# Rounds of side-chain swaps in a minibinder against SixA

The starting design was a 68-residue minibinder, modelled against the phosphohistidine phosphatase SixA from Nitrospirota.

Target sequence: MKLYLLRHGEAKSKDEDPEQALTDNGQAAVLRVASFAQGAGVSAARIVHSGKRRARQTAEIIAGLLKPTPALSASDGLDPMDEPGIWMSRLDEEKQPIMLVGHLPYMGRLASVLLCGNSEKETITFTAGSMLCLHRSTEGAWTVQWMITPAMLR

Starting design: MKKAKPKIIETKNGFLLIITFENDDGEEISLVFNFPKELEDLSIKELFKYLEEESAFPTSDYIEFLFD

A model of the two together, with the target as the first chain:
């Protein structure tokens, strides 16, 4: 079972946009990651995001390129300061590939609890638009398959 | 490309090799590789050789920047 963790693309400051929509650069960076994911054969049954506009826009761009088109939804438990234990427990019920789109520090903490059993251990650094692919074995062991950042793609 | 320092992070099911560097545009890039625990005694240079033999990543261009 594969899990994709995605930090939203670069967003406008609250002063520029109270809704903090993605910047033009953020949209372009996410599109590069989406194109990579399509070419790499990334498949997800669902893309779940926090509901914040920057996360929703990121999820929408990714979903637009993946085939078959994933189901999009918003969910609680993906806000920047939410506890990763919520989604860690929900992931035990997921049998098909899934993508979560969210924020820092949350995405780093979720990756750390899955990989190390400790959400406070420093492991993966997510730059804006980065996608981490994790695999869960049939025995429930989590490993990193790959990670991509927009800076690697031009 | 600036010189990078590798970092080893122990996980429940092995370890990670993380290499962070800046590209010529000043953007931060992190390369993340997962290794099984059986390889824990290998040096960083030996781990890169392992990656090259598995055809997973072209590491030769980065070796000079990772080791003094």
């Amino acid at each position: 079972m594969k899990l994709y963790l995605l930090r939203h693309g670069e967003a406008k400051s609250k002063d520029e946009d109270p809704e903090q929509a993605l910047t033009d650069n953020g949209q372009a960076a996410v599109l590069r990651v989406a194109s990579f994911a399509q070419g790499a054969g990334v498949s997800a049954a669902r893309i779940v995001h926090s509901g914040k506009r920057r996360a929703r826009q990121t999820a929408e761009i990714i979903a637009g390129l993946l085939k078959p088109t994933p189901a999009l939804s918003a969910s609680d438990g993906l806000d920047p300061m939410d506890e990763p234990g919520i989604w860690m427990s929900r992931l035990d019920e997921e049998k098909q590939p899934i993508m979560l789109v969210g924020h820092l520090p949350y995405m780093g903490r979720l990756a750390s609890v899955l990989l190390c059993g400790n959400s406070e251990k420093e492991t993966i650094t997510f730059t804006a638009g980065s996608m981490l692919c994790l695999h869960r074995s049939t025995e429930g062991a989590w490993t990193v398959q790959w990670m991509i950042t927009p800076a690697m793609l031009r | 490309m600036k010189k990078a320092k590798p970092k080893i992070i122990e996980t429940k099911n092995g370890f990670l090799l993380i290499i962070t560097f800046e590209n010529d545009d000043g953007e931060e890039i992190s390369l993340v590789f997962n290794f099984p625990k059986e390889l824990e005694d290998l040096s960083i240079k030996e781990l890169f050789k392992y990656l090259e033999e598995e055809s997973a990543f072209p590491t030769s261009d980065y070796i000079e920047f990772l080791f003094d």

The binder's first strand ran past target Lys121 and Thr123, and the following loop lay against target Leu115, Cys116 and Ala141. Binder Leu16, Val32 and Asn34, from the second and third strands, gathered around target Val144. Binder Ile29 rested on target Ala151 and Met152, while binder Asp25 and Glu27 formed salt bridges with target Arg154.

All structures and binding outcomes here were predicted by a computer model, and none was measured. Each round was compared with the parent sequence, the best design up to that point.

## Round 1: binder positions 12 and 30

The first round put leucine in place of Lys12 and glutamine in place of Ser30. Lys12, in the loop, had touched target Leu115, Cys116 and Gly117 and shared a backbone hydrogen bond with Leu115. Ser30, on the third strand, had only grazed target Met152.

The pair was predicted to strengthen binding, and both swaps were carried forward. Leu12 kept the backbone bond and the packing on Leu115 and Cys116, while Gln30 hydrogen-bonded to the backbone of target Thr125. Binder Leu31 and Tyr62 gained contacts with target Met152 and Ile148, respectively. Either a nonpolar side chain on a nonpolar patch or glutamine's longer reach could have been responsible.

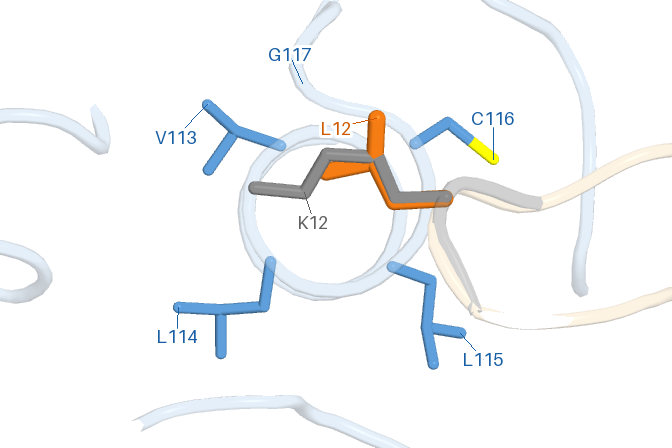
Leucine (orange) in place of binder Lys12 (gray), with target residues Val113 to Gly117 in blue. In every panel, a dashed line is a polar contact in that particular model; a bond that most other predictions lack is treated as absent in the text.

## Round 2: binder position 12

Glycine went in place of Leu12, which had rested on target Leu115 and Cys116. The variant ranked lower and was dropped. It could not be placed on the target with confidence, so its contacts were unknown. Glycine probably cost both side-chain packing and some of the loop's rigidity.

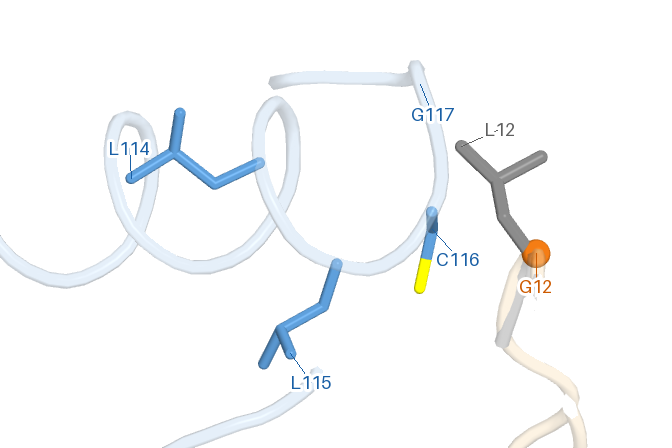
Glycine in place of binder Leu12, with target Leu114 to Gly117.

## Round 3: binder positions 10 and 54

This round tried aspartate in place of Glu10 and lysine in place of Glu54. The backbone of Glu10, on the first strand, had hydrogen-bonded to target Lys121. Glu54, in the first helix, had no lasting target contact.

Predicted binding was essentially unchanged, and the parent sequence stayed. Asp10 kept the bond, as expected for one made by the main chain, and Lys54 found no partner. Binder Tyr62 lost its contacts with target Phe36 and Ile148 at no evident cost.

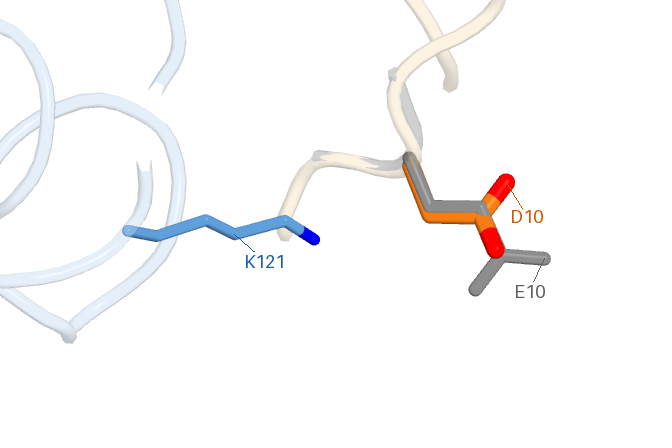
Aspartate in place of binder Glu10, beside target Lys121.

## Round 4: binder positions 9 and 12

Phenylalanine in place of Ile9 was paired with valine in place of Leu12. Ile9, on the first strand, had leaned on target Thr123, and Leu12 on target Leu115 and Cys116.

The design underperformed in silico and was set aside. Phe9 still met Thr123, and Val12 kept its backbone bond but packed only against Cys116. Binder Ile18 gained a contact with target Ile124, while binder Asn13 left target Ala141 and binder Tyr62 left target Ile148. Valine may have been too short to cover the patch, though its effect could not be separated from that of Phe9.

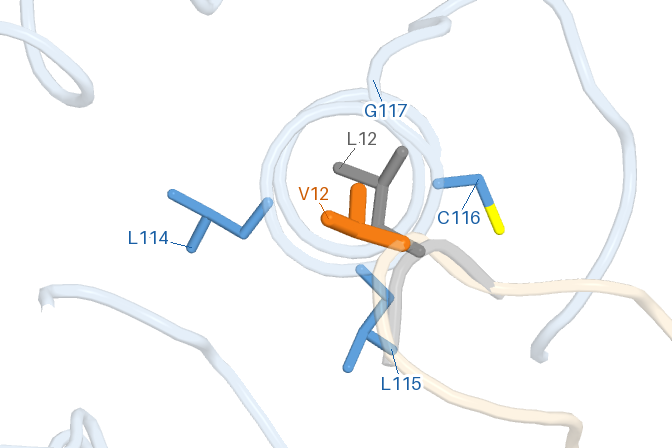
Valine in place of binder Leu12, near target Leu115 and Cys116.

## Round 5: binder position 34

Arginine was tried in place of Asn34, which had lain against target Thr143 and Val144 and hydrogen-bonded to the Val144 backbone.

The swap was predicted to weaken binding and was not kept. Arg34 retained the hydrogen bond and the Thr143 contact, but neither it nor binder Val32 packed against Val144 any longer. Binder Tyr62 also left target Phe36 and Ile148. A long, charged side chain seemed a poor match for the nonpolar surface around Val144.

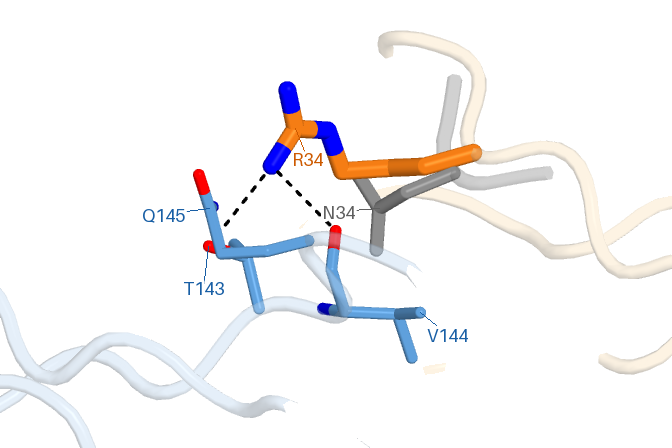
Arginine in place of binder Asn34, with target Thr143, Val144 and Gln145.

## Round 6: binder positions 10 and 12

The swaps were glutamine in place of Glu10, whose backbone had bonded to target Lys121, and phenylalanine in place of Leu12, which had covered target Leu115 and Cys116.

This variant was predicted to bind more weakly, so the parent sequence stood. Both backbone bonds survived, and Phe12 also reached target Gly117. However, binder Asn13 lost target Ala141, and binder Asn34 lost its contact with target Thr143 and its bond to target Val144. The bulky ring may have shifted nearby parts of the binder, although Gln10 could have contributed.

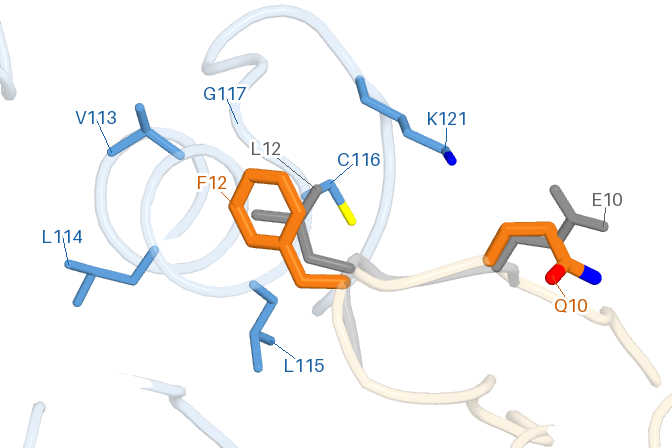
Phenylalanine in place of binder Leu12 and glutamine in place of Glu10, with target Val113 to Gly117 and Lys121.

## Round 7: binder position 55

Glutamine went in place of Ser55, a loop residue without a stable target contact. The design ranked about level with the parent sequence and was not adopted. Gln55 did not engage the target either, and the loss of binder Tyr62's contacts with target Phe36 and Ile148 again seemed to matter little.

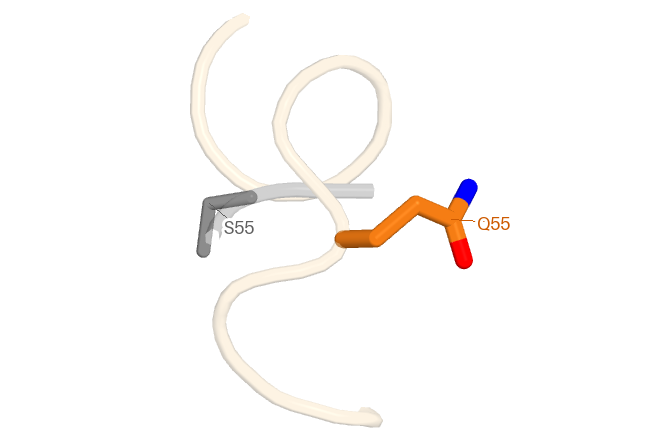
Glutamine in place of binder Ser55, with no target residue close enough to draw.

## Round 8: binder position 34

This round put tryptophan in place of Asn34, the third-strand residue that had touched target Thr143 and Val144 and bonded to the latter's backbone.

The variant outperformed the parent sequence in silico and replaced it. Trp34 packed against both target residues without the hydrogen bond, and binder Tyr62 once more left target Phe36 and Ile148. Arginine had kept that bond, lost the Val144 packing and ranked lower. Covering this target strand with a broad, largely nonpolar ring therefore appeared to be worth more than the bond.

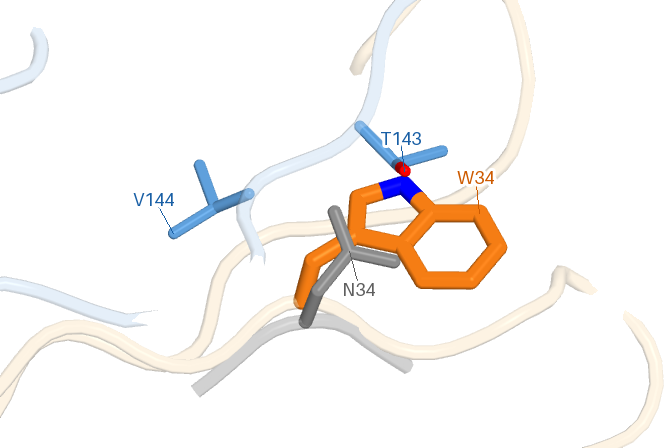
Tryptophan in place of binder Asn34, beside target Thr143 and Val144.

## Round 9: binder positions 12 and 29

Phenylalanine was introduced in place of both Leu12 and Ile29. The leucine had sat on target Leu115 and Cys116, and the third-strand isoleucine on target Ala151 and Met152.

The result ranked lower, and neither swap was retained. Phe12 added target Gly117 to its contacts and Phe29 added target Thr149, while binder Glu27 came off target Ala151. The larger rings reached further but perhaps fitted less well. Phe12 had now appeared in two lower-ranking designs, each time with another swap.

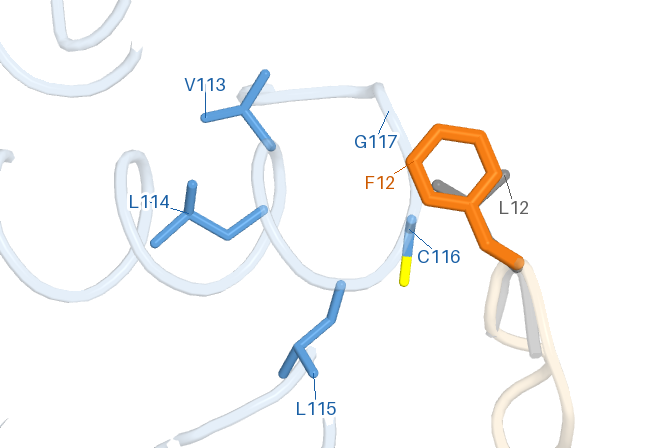
Phenylalanine in place of binder Leu12, with target Val113 to Gly117.

## Round 10: binder positions 12 and 31

Lysine returned in place of Leu12, along with alanine in place of Leu31. Leu12 had contacted target Leu115 and Cys116, and Leu31, on the third strand, target Met152.

Together the swaps were predicted to weaken binding, and both were discarded. Lys12 held the same contacts as leucine, but Ala31 scarcely reached Met152, and binder Val32 lost target Val144. Reduced nonpolar burial at either site was a plausible cause.

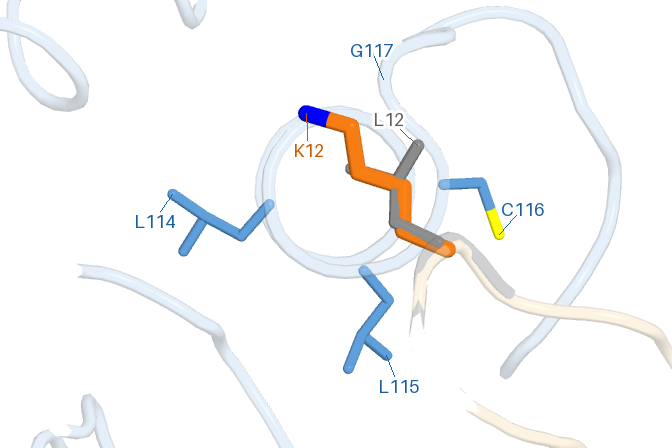
Lysine in place of binder Leu12, near target Leu115 and Cys116.

## Round 11: binder positions 57 and 61

Asparagine went in place of Phe57, and arginine in place of Asp61. Phe57, in the loop before the second helix, had nestled against target Phe36, Ile148 and Met152. Asp61, within that helix, had no consistent partner on the target.

The new design was predicted to bind more tightly and became the parent sequence. Asn57 hydrogen-bonded to the backbone of target Gln145 and touched target Trp146, while binder Pro58 settled onto target Phe36 and Trp146. Arg61 only brushed Met152, and binder Gln30 lost a hydrogen bond to target Thr125. The repositioned loop may have more than repaid the loss of phenylalanine's packing, but neither swap was tested alone.

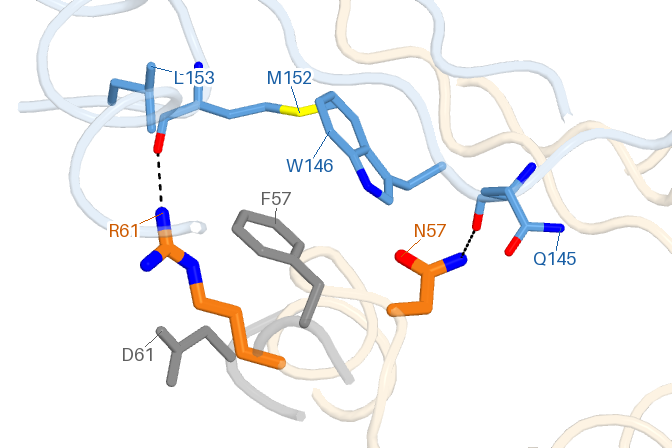
Asparagine in place of binder Phe57 and arginine in place of Asp61, with the old binder laid onto the new pose near target Gln145, Trp146, Met152 and Leu153.

## Round 12: binder position 60

Lysine was tried in place of Ser60, a second-helix residue with no persistent target contact. The variant ranked higher, and the swap was carried forward. Lys60 made no stable contact either, so the contacts did not explain the gain.

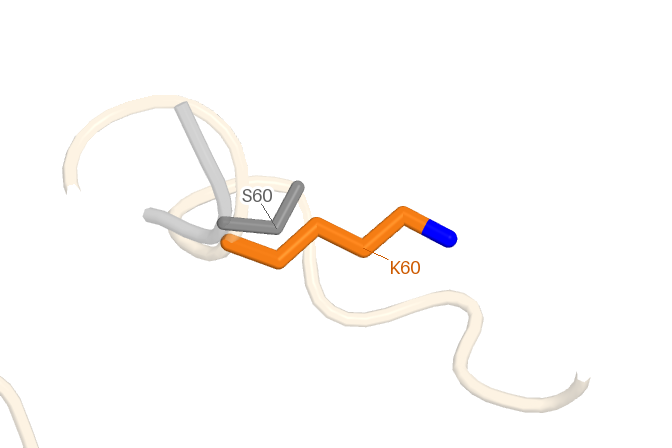
Lysine in place of binder Ser60, with no target residue near enough to show.

## Round 13: binder positions 12 and 62

This round combined asparagine in place of Leu12 with isoleucine in place of Tyr62. Leu12 had lain on target Leu115 and Cys116. Tyr62, in the second helix, had by now come to rest on target Met152, hydrogen-bonding to its backbone.

The combination underperformed in silico and was dropped. Asn12 kept leucine's contacts, while binder Asn13 traded packing on target Ala141 for a bond to the backbone of target Trp142. Ile62 met target Phe36, leaving Met152 to binder Leu66, and binder Asn57 lost target Gln145 and Trp146. A polar residue on the nonpolar patch, the missing tyrosine bond or the displaced Asn57 could each have mattered.

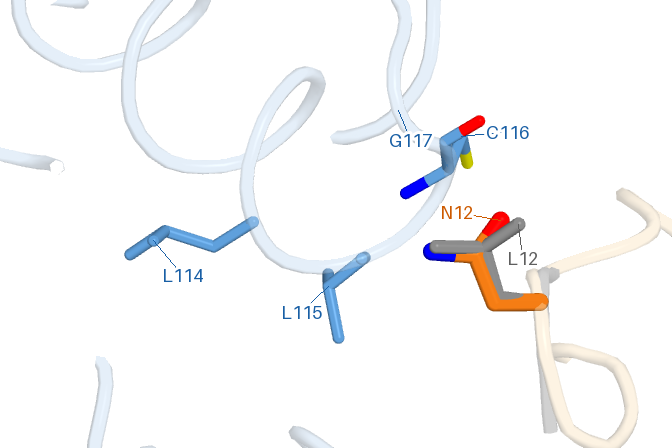
Asparagine in place of binder Leu12, with target Leu114 to Gly117.

## Round 14: binder position 56

Proline went in place of Ala56, a loop residue that had made no lasting target contact. Predicted binding held steady, and the parent sequence was retained. Pro56 also lacked a partner, and the loop apparently tolerated a stiffer backbone here without benefiting.

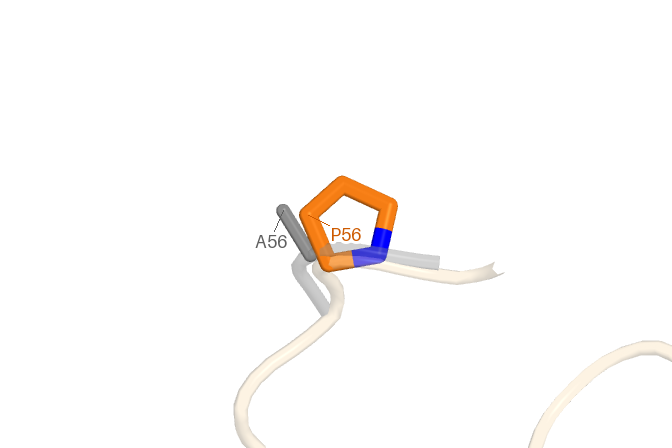
Proline in place of binder Ala56, with no target residue within drawing range.

## Round 15: binder positions 7 and 56

Arginine in place of Lys7, on the first strand, accompanied proline in place of Ala56. Neither original residue had steadily touched the target.

The design ranked about the same, and neither swap was adopted. Arg7 formed a hydrogen bond to the backbone of target Glu122, while Pro56 remained unengaged. The new bond may have done little more than replace one to water.

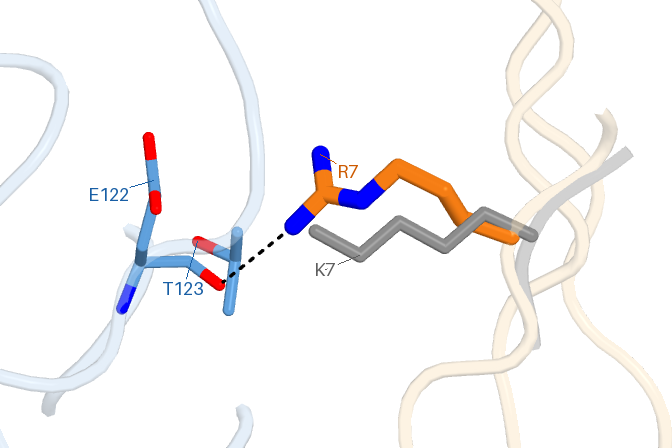
Arginine in place of binder Lys7, beside target Glu122 and Thr123.

## Round 16: binder positions 10 and 58

The swaps were aspartate in place of Glu10 and glutamate in place of Pro58. Glu10 had bonded through its backbone to target Lys121, and the loop proline had lain against target Phe36 and Trp146.

The variant was predicted to bind far more weakly and was rejected. Asp10 kept its bond. Glu58 left the aromatic pair for a salt bridge with target Lys2 and a contact with target Ala40. Binder Asn57 lost target Gln145 and Trp146, and binder Leu16 lost target Ile124. Since Asp10 had been tolerated in round 3, losing the proline was the likelier cause.

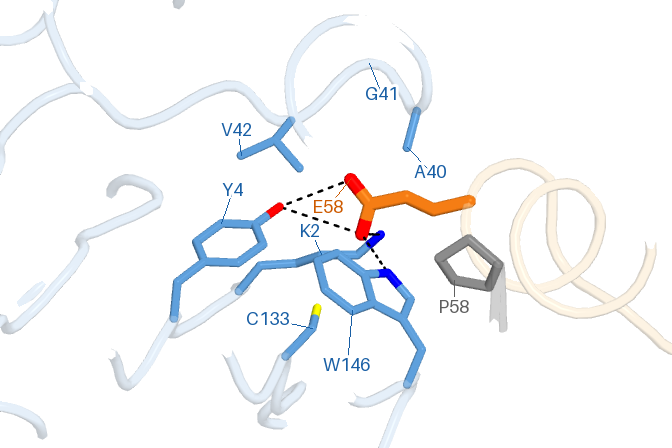
Glutamate in place of binder Pro58, with the old binder laid onto the new pose among target residues including Lys2, Ala40 and Trp146.

## Round 17: binder position 58

Serine alone went in place of Pro58, whose ring had packed against target Phe36 and Trp146.

The design ranked far lower, and the proline stayed. Ser58 merely skimmed target Lys2 and Gln145, and binder Asn57 again lost both its partners. Binder Tyr62 shifted its hydrogen bond from target Met152 to Met147 and touched Trp146, and binder Gln30 regained a bond to target Thr125, but these did not compensate. Proline probably supplied both a nonpolar face for the aromatic pair and a constrained backbone that positioned Asn57.

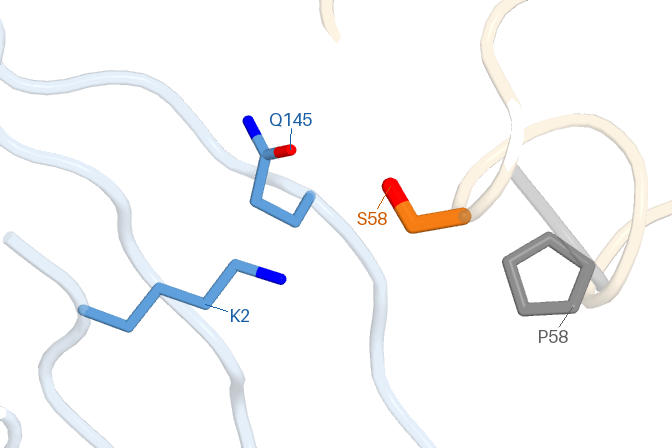
Serine in place of binder Pro58, with the old binder laid onto the new pose near target Lys2 and Gln145.

## The final design

The best design came from round 12 and ranked far higher than the start, with a confidently predicted interface. It carried Leu12, Gln30, Trp34, Asn57, Lys60 and Arg61.

Final design: MKKAKPKIIETLNGFLLIITFENDDGEEIQLVFWFPKELEDLSIKELFKYLEEESANPTKRYIEFLFD

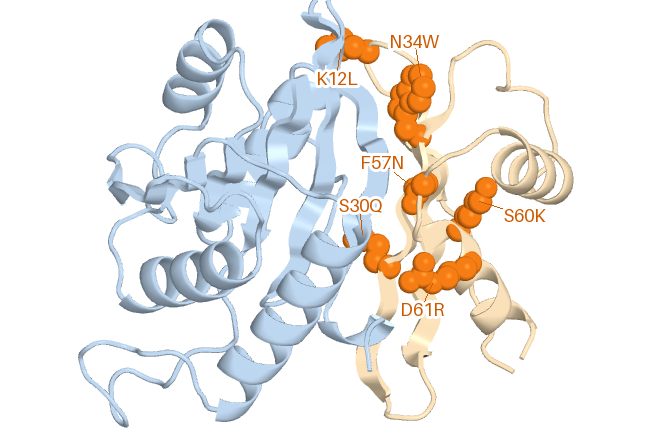
The whole final complex, with the target in pale blue, the binder in pale orange and the side chains that differ from the start as orange spheres.

## What the predictions favored against SixA

The clearest preference was for proline at binder position 58, against target Phe36 and Trp146. Both designs that put a polar or charged residue there fell far behind, even with a new salt bridge. Nearby, binder Asn57 and Tyr62 combined packing with hydrogen bonds to the backbones of target Gln145 and Met152, though neither was tested alone.

At binder position 34, the predictions favored a broad aromatic ring over target Thr143 and Val144, and disfavored arginine. Nonpolar binder Leu16 and Val32 also covered target Val144 and Ile124, while binder Gln30 reached the backbone of target Thr125. At position 12, leucine appeared best suited to target Leu115 and Cys116. Glycine ranked lower on its own, and valine, phenylalanine, lysine and asparagine did so alongside other swaps.

Positions without steady target contacts mostly made little difference, apart from the unexplained gain with Lys60. Overall, the predictions favored well-fitted cover of the target's nonpolar patches, and argued against giving up the packing at positions 12, 34 and 58 for an isolated polar contact.